The binder covers a largely loop-built surface of 14 kDa phosphohistidine phosphatase, where tyrosines and a methionine lie between a helix bearing two aspartates and strands bearing a lysine and an arginine. The binder is a helical miniprotein of 64 residues that initially meets this surface with its first helix. All structures and binding changes here come from computational modelling, not from measurement.

Target sequence: MTAADLPQIPDVDIDSDGVFKYVLIRVHAVPPSGAPAGESKEIVRGYKWAEYHADIYDKVSAEMQKKGYDCECLGGGRISHQSQDKKIHVYGYSMGYGRAQHSISTEKIKARYPDYEVTWADDGY

Starting binder sequence: LTETDSKRLIEMILEPWELAARAATERRTGRPLSPEDKAGIAAEGQRLLPILEAIFQAIREAEQ

In silico complex, binder last:
Amino acid sequence: MTAADLPQIPDVDIDSDGVFKYVLIRVHAVPPSGAPAGESKEIVRGYKWAEYHADIYDKVSAEMQKKGYDCECLGGGRISHQSQDKKIHVYGYSMGYGRAQHSISTEKIKARYPDYEVTWADDGY
Amino acid sequence: LTETDSKRLIEMILEPWELAARAATERRTGRPLSPEDKAGIAAEGQRLLPILEAIFQAIREAEQ
Repeated sequence: MTAADLPQIPDVDIDSDGVFKYVLIRVHAVPPSGAPAGESKEIVRGYKWAEYHADIYDKVSAEMQKKGYDCECLGGGRISHQSQDKKIHVYGYSMGYGRAQHSISTEKIKARYPDYEVTWADDGY
Repeated sequence: LTETDSKRLIEMILEPWELAARAATERRTGRPLSPEDKAGIAAEGQRLLPILEAIFQAIREAEQ
């Protein structure tokens, strides 16, 4: 039910074009009772509709719970996605959740957008 | 009040506060923010954070 389905969860789902908030989320497969701890992975989620980082986390964690996963927000920031220039920039932080480790987020984004210039910075807002 | 609600409320409070603090500093100095100004404003926000978290935790405990 849970661990075997973990690869089917996209590593990255972000809106195109614009500047929007994003969160880095650790998704935990919940093992059957008495089994060893399940697998986990980090996913990147960022959407223009989100006014707050918690809006993204609330929606995504609820979706994961319905599939039998637990989640932990590892922080957030902002993404600037310029699809015409094939550039993505990951920066900033979440006031409530802290700064995501943008190097992790960038690695996953590069895998999803292999022909893009993907950069990150810790500063910004 | 959930933990997620608390995180949303913290952002609702501190984002406009930081924007206002930045604008006030620029008005007072007449110049763009220096790196030191930005660091000082951010440090003030970080000092406010545990206070807000304690308040929201107390509310959550009272609701149980």

## Mutant 1: E11F

Binder E11, in the first helix, forms a salt bridge with target K21, rests against Y52 and H53, and hydrogen bonds to the side chain and backbone of H53. Does E11F weaken or strengthen the predicted association?

Result: It weakens it greatly, and the model cannot place the binder reliably. Phenylalanine probably fails because it supplies neither the charge nor the hydrogen bonds.

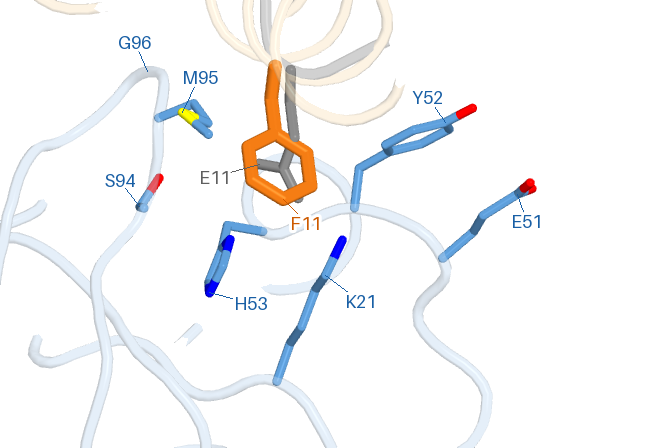
E11F is overlaid on the earlier pose, with the old side chain gray, the new one orange, and target residues including K21, Y52 and H53 blue. Each close-up shows one of several predicted models, with close polar atoms joined by dashes; some don't hold up in repeat predictions, and the text doesn't count them.

## Mutant 2: E11P and E15F

Binder E15, one turn beyond E11, also pairs with target K21 and touches M95 and Y125. Carrying both E11P and E15F, how would the binder fare against the starting design?

Result: Likely far worse, with no dependable bound arrangement. Both partners of target K21 disappear, and proline may disrupt the helix, but the effects of the two edits cannot be separated.

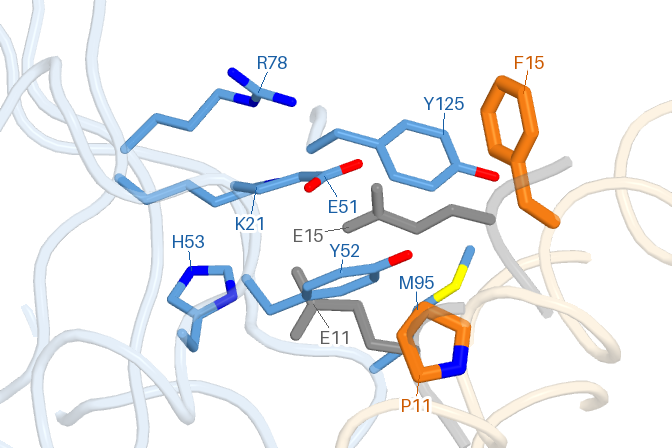
E11P and E15F are shown with target K21, Y52, H53, M95 and Y125.

## Mutant 3: E18Q

Binder E18, farther along the first helix, hydrogen bonds to target Y93 and lies against M95 and Y125. Is E18Q expected to enhance or reduce affinity?

Result: It is expected to enhance it, and the edit is kept. Q18 retains only the contact with target M95, so the contacts do not explain the gain. A neutral amide may be easier to bury beside methionine than a charge.

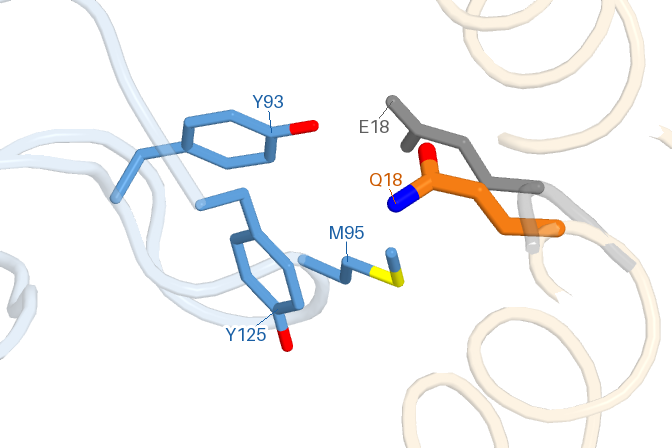
E18Q is shown with target Y93, M95 and Y125.

## Mutant 4: R22Q

Binder R22 has no lasting contact with the target. Does R22Q raise predicted binding over the best design so far?

Result: It does, and R22Q joins E18Q. Q22 makes no lasting contact either, leaving the cause unclear.

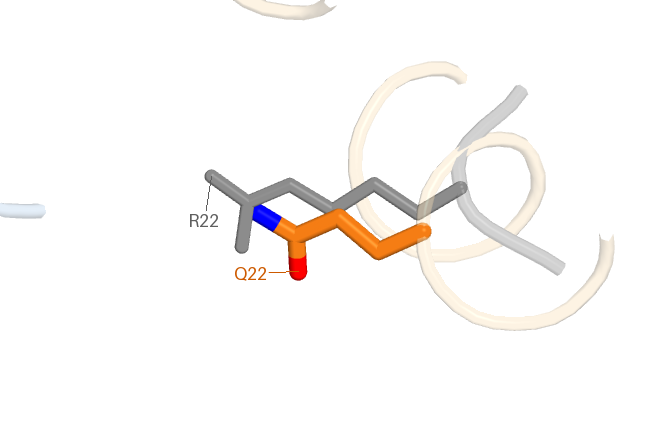
R22Q is shown with no target residue near enough to draw.

## Mutant 5: K7M

Binder K7, early in the first helix, lies against target G96 and Y97 and hydrogen bonds to the G96 backbone. Does K7M weaken or strengthen the modelled association?

Result: It weakens it. M7 preserves the packing but cannot donate the hydrogen bond. That loss probably outweighs a new bond between binder Q18 and target Y93.

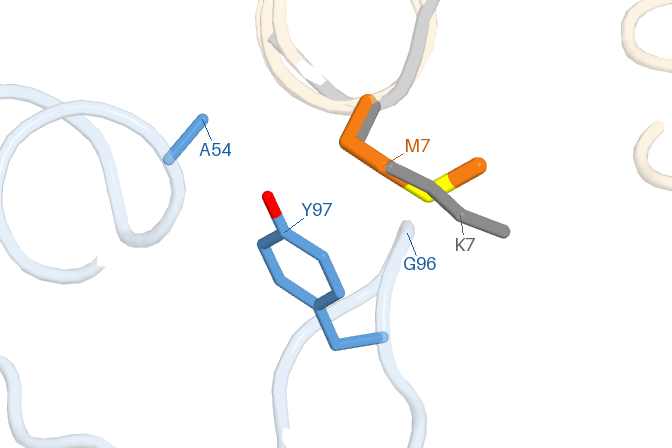
K7M is shown with target A54, G96 and Y97.

## Mutant 6: R8H

Binder R8 reaches from the first helix to form salt bridges with target D55 and D58, while resting on Y52 and A54. How would a binder with R8H compare with the best design so far?

Result: Likely far worse, and its placement becomes uncertain. Histidine, shorter and mostly neutral, seems unable to pair with both aspartates.

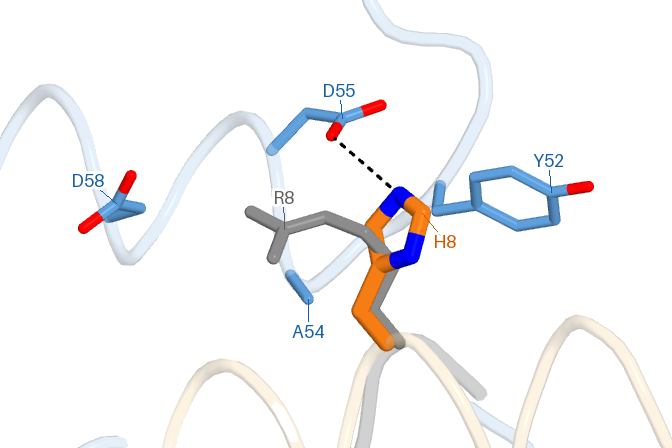
R8H is shown with target Y52, A54, D55 and D58.

## Mutant 7: E15Y

Binder E15 now forms salt bridges with target K21 and R78, touches M95 and Y125, and hydrogen bonds to Y125. Is E15Y expected to enhance or reduce affinity?

Result: It is expected to reduce it sharply. Y15 still touches target M95 and Y125 but loses the salt bridges and hydrogen bond, suggesting that packing cannot replace them.

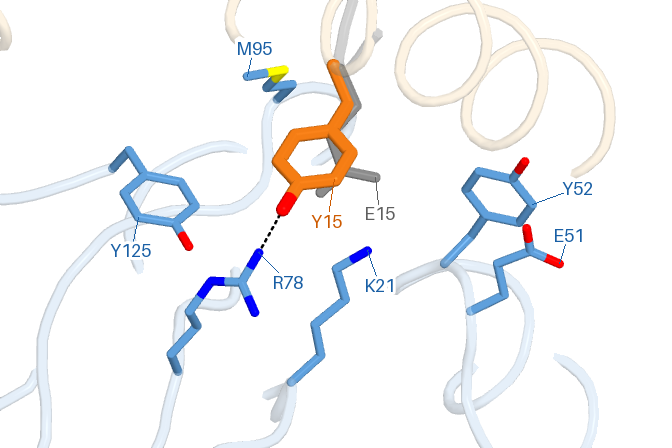
E15Y is shown with target K21, R78, M95 and Y125.

## Mutant 8: T4V and G45R

Binder T4, near the start of the first helix, touches target D58, while binder G45, in the second helix, has no persistent target contact. Do T4V and G45R together raise predicted binding?

Result: They do, and both are carried forward. V4 touches target Y57 as well as D58. Binder R45 hydrogen bonds to target Y93 and lies against Y93 and M95, bringing the second helix into the interface. This mutant alone cannot show which edit matters.

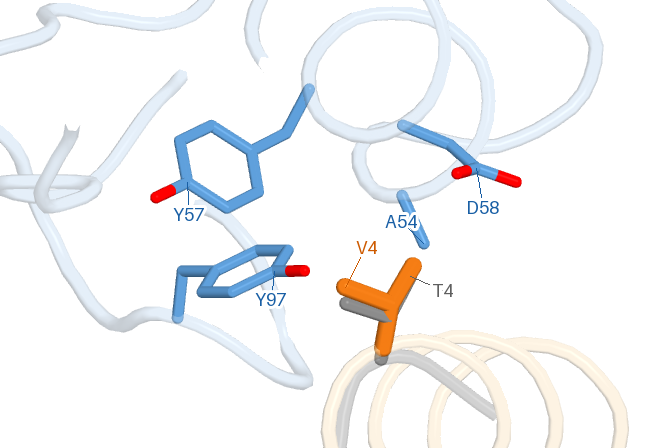
T4V is shown with target A54, Y57, D58 and Y97.

## Mutant 9: R8N

Binder R8 still pairs with target D55 and D58 and contacts Y52 and A54. Does R8N weaken or strengthen the computed association?

Result: It weakens it severely, and no trustworthy complex emerges. Asparagine is polar, but probably lacks the reach and charge that these aspartates favor.

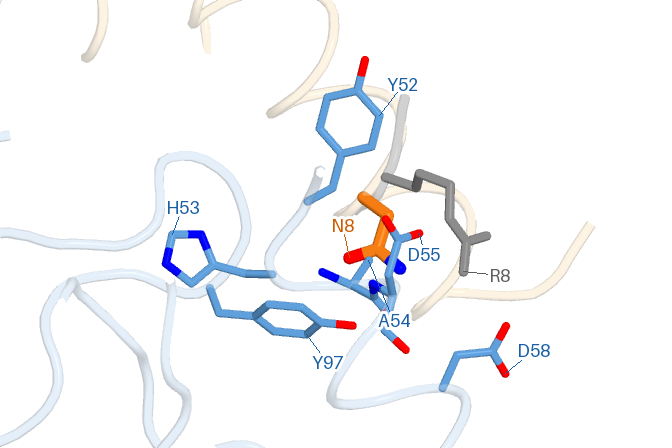
R8N is overlaid on the earlier pose beside target Y52, A54, D55 and D58.

## Mutant 10: L14W

Binder L14, midway along the first helix, only grazes target M95. With L14W, how would the binder fare relative to the best design so far?

Result: Likely far worse. W14 makes similarly faint contact with target M95, so the contacts offer no explanation. The large ring may be hard to accommodate.

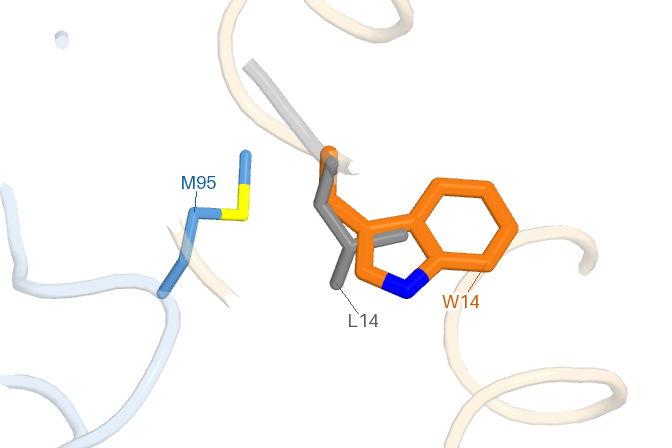
L14W is shown with target M95.

## Mutant 11: V4T

Binder V4 lies against target Y57 and D58. Is V4T, which restores threonine while leaving binder R45 in place, expected to enhance or reduce affinity?

Result: It is expected to do neither, and V4 stays. T4 touches only target D58, so the Y57 contact appears to add little. This points to G45R as the main source of the gain in mutant 8.

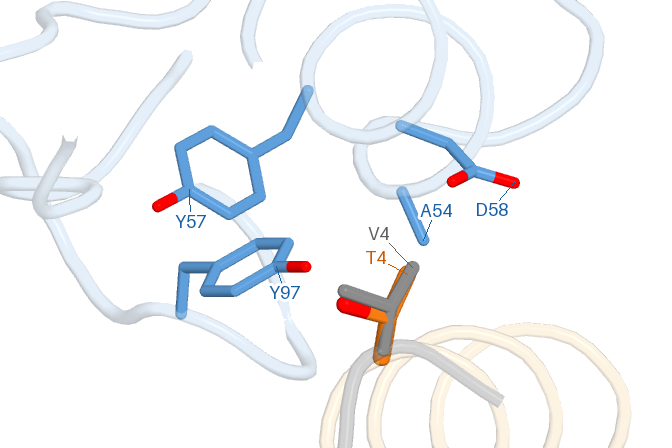
V4T is shown with target A54, Y57, D58 and Y97.

## Mutant 12: I10E

Binder I10, in the first helix, lightly brushes target M95 and G96. Does I10E raise predicted binding?

Result: It doesn't; it lowers it greatly. E10 keeps only a faint contact with target G96, too small a change to explain the drop. A carboxylate may be costly in this sheltered-looking spot, or isoleucine may support the binder's own fold.

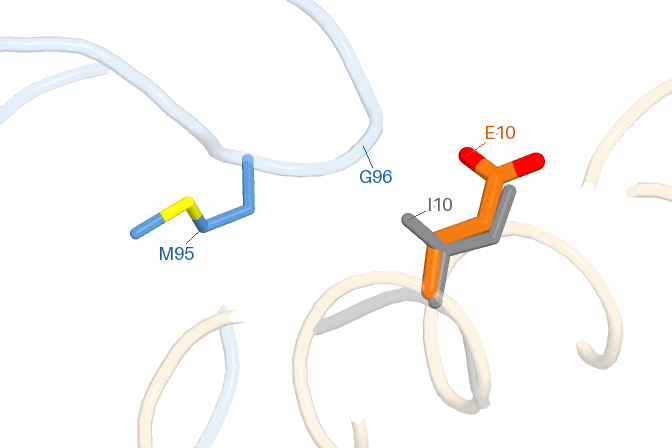
I10E is shown with target M95 and G96.

## Mutant 13: V4Y

Binder V4 sets a small, branched side chain against target Y57 and D58. Does V4Y weaken or strengthen the predicted association?

Result: It weakens it greatly. Y4 touches only target D58, and binder R8 loses contact with target A54. Since threonine gives up target Y57 without evident cost, the likelier problem is bulk that disturbs neighboring packing.

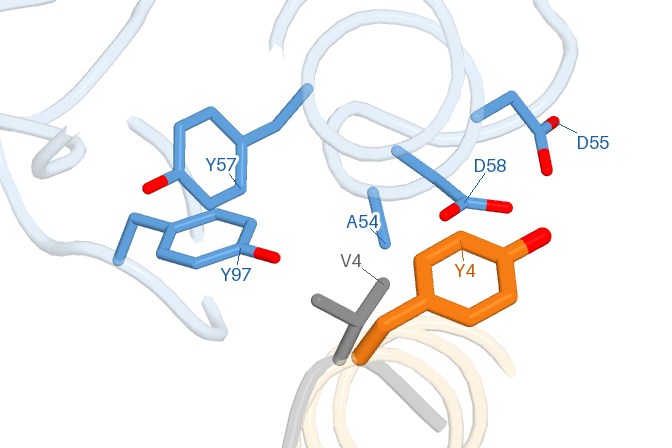
V4Y is shown with target A54, D55, Y57 and D58.

## Mutant 14: Q18R

Binder Q18 rests against target M95. Were the binder to carry Q18R, how would it compare with the best design so far?

Result: Likely worse. R18 adds contact with target Y125, binder E11 gains hydrogen bonds to target S94 and the A54 backbone, and binder E15 meets target Y52. However, binder E11 loses its salt bridge to target K21, and binder R45 its hydrogen bond to target Y93. The added charge and length may shift the interface, trading valuable interactions for lesser ones.

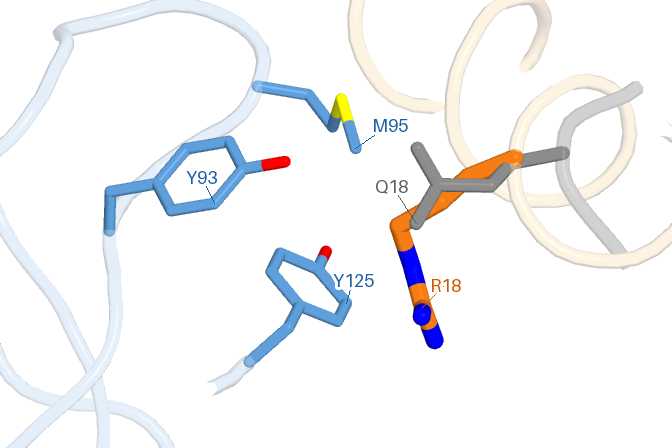
Q18R is shown with target Y93, M95 and Y125.

## Mutant 15: E15Q

Binder E15 pairs with target K21, contacts M95 and Y125, and hydrogen bonds to Y125. Is E15Q expected to enhance or reduce affinity?

Result: It is expected to reduce it. Q15 keeps the other contacts, but the salt bridge to target K21 becomes a hydrogen bond. With the shape nearly unchanged, the charge itself appears to matter. The retained polar contacts may explain why glutamine costs less than tyrosine.

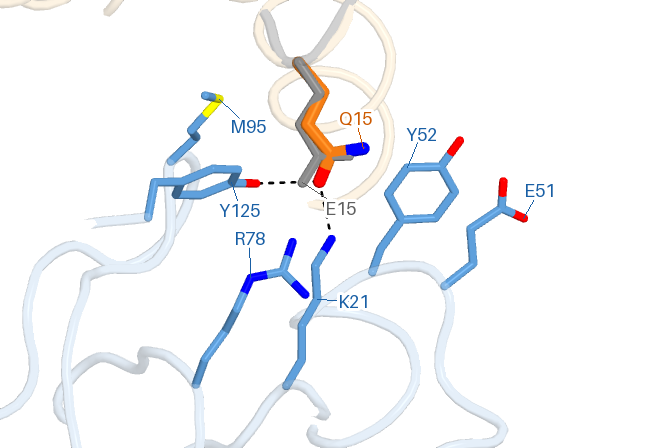
E15Q is shown with target K21, R78, M95 and Y125.

## Mutant 16: E11Y

Binder E11 still pairs with target K21, lies against Y52 and H53, and hydrogen bonds to H53. Does E11Y raise computed binding?

Result: It doesn't; it lowers it sharply, leaving the bound position unresolved. As with phenylalanine, a neutral ring seems unable to replace the carboxylate, even with a hydroxyl attached.

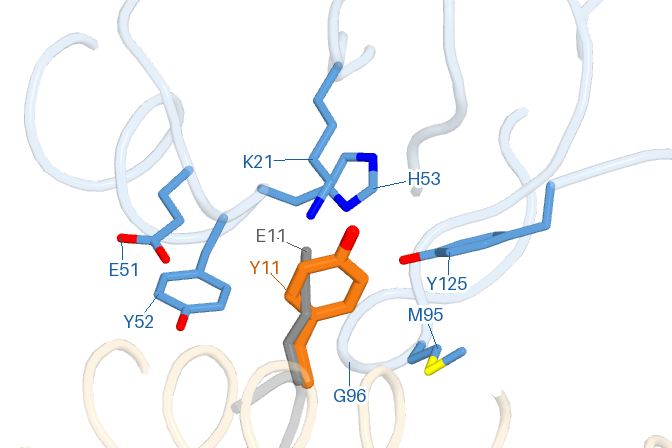
E11Y is overlaid on the earlier pose beside target K21, Y52 and H53.

## Mutant 17: R8H

Binder R8 bridges target D55 and D58 and touches Y52 and A54. Now that the binder carries V4 and R45, does R8H weaken or strengthen the modelled association?

Result: It again weakens it greatly. This time H8 can be placed, touching target Y52, A54 and D55 and hydrogen bonding to D55. Both salt bridges are absent, which probably accounts for the loss.

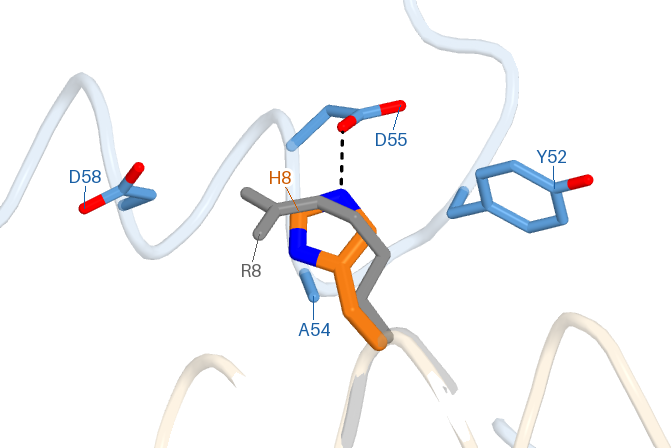
R8H is shown with target Y52, A54, D55 and D58.

## Mutant 18: R45L

From the second helix, binder R45 hydrogen bonds to target Y93 and leans on Y93 and M95. With R45L, how would the binder fare against the best design so far?

Result: Likely worse. L45 loses target Y93 and only skims M95, although binder Q18 gains contact with target Y125. Leucine presumably lacks the length and polar tip needed to span the gap.

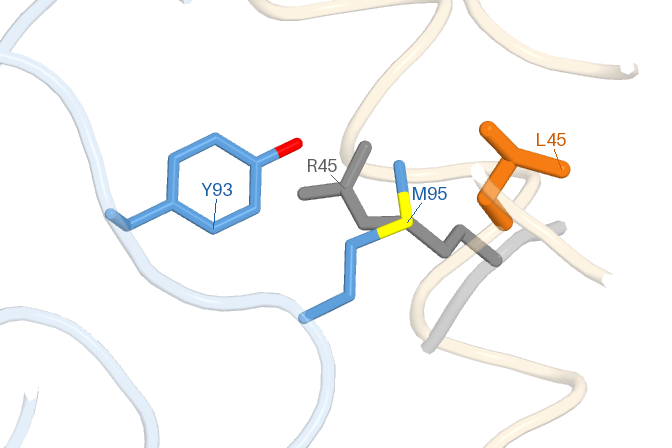
R45L is shown with target Y93 and M95.

## What the target favors

The best design overall carries T4V, E18Q, R22Q and G45R. It is predicted to bind far better than the starting design, and its interface is modelled with confidence.

Final binder sequence: LTEVDSKRLIEMILEPWQLAAQAATERRTGRPLSPEDKAGIAAERQRLLPILEAIFQAIREAEQ

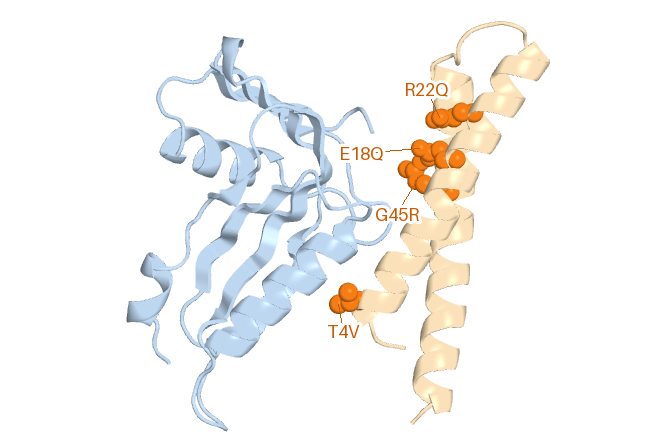
The final complex shows the target in pale blue and the binder in pale orange, with side chains that differ from the start as orange spheres.

The predictions favor a first helix whose charges complement the target: binder R8 against target D55 and D58, and binder E11 and E15 around target K21, with E11 also bonding to target H53. Binder K7 adds a hydrogen bond donor for the target G96 backbone, and binder M12, never varied, rests on target Y52. From the second helix, a long donor such as binder R45 reaches target Y93.

Around these anchors, the predictions prefer neutral glutamine at binder positions 18 and 22, a small valine or threonine at 4, and the original aliphatic residues at 10 and 14, despite their light contact. They argue against rings at 4, 11, 14 or 15, an acid at 10, a charge at 18, and giving up the charged side chains at 7, 8, 11, 15 or 45.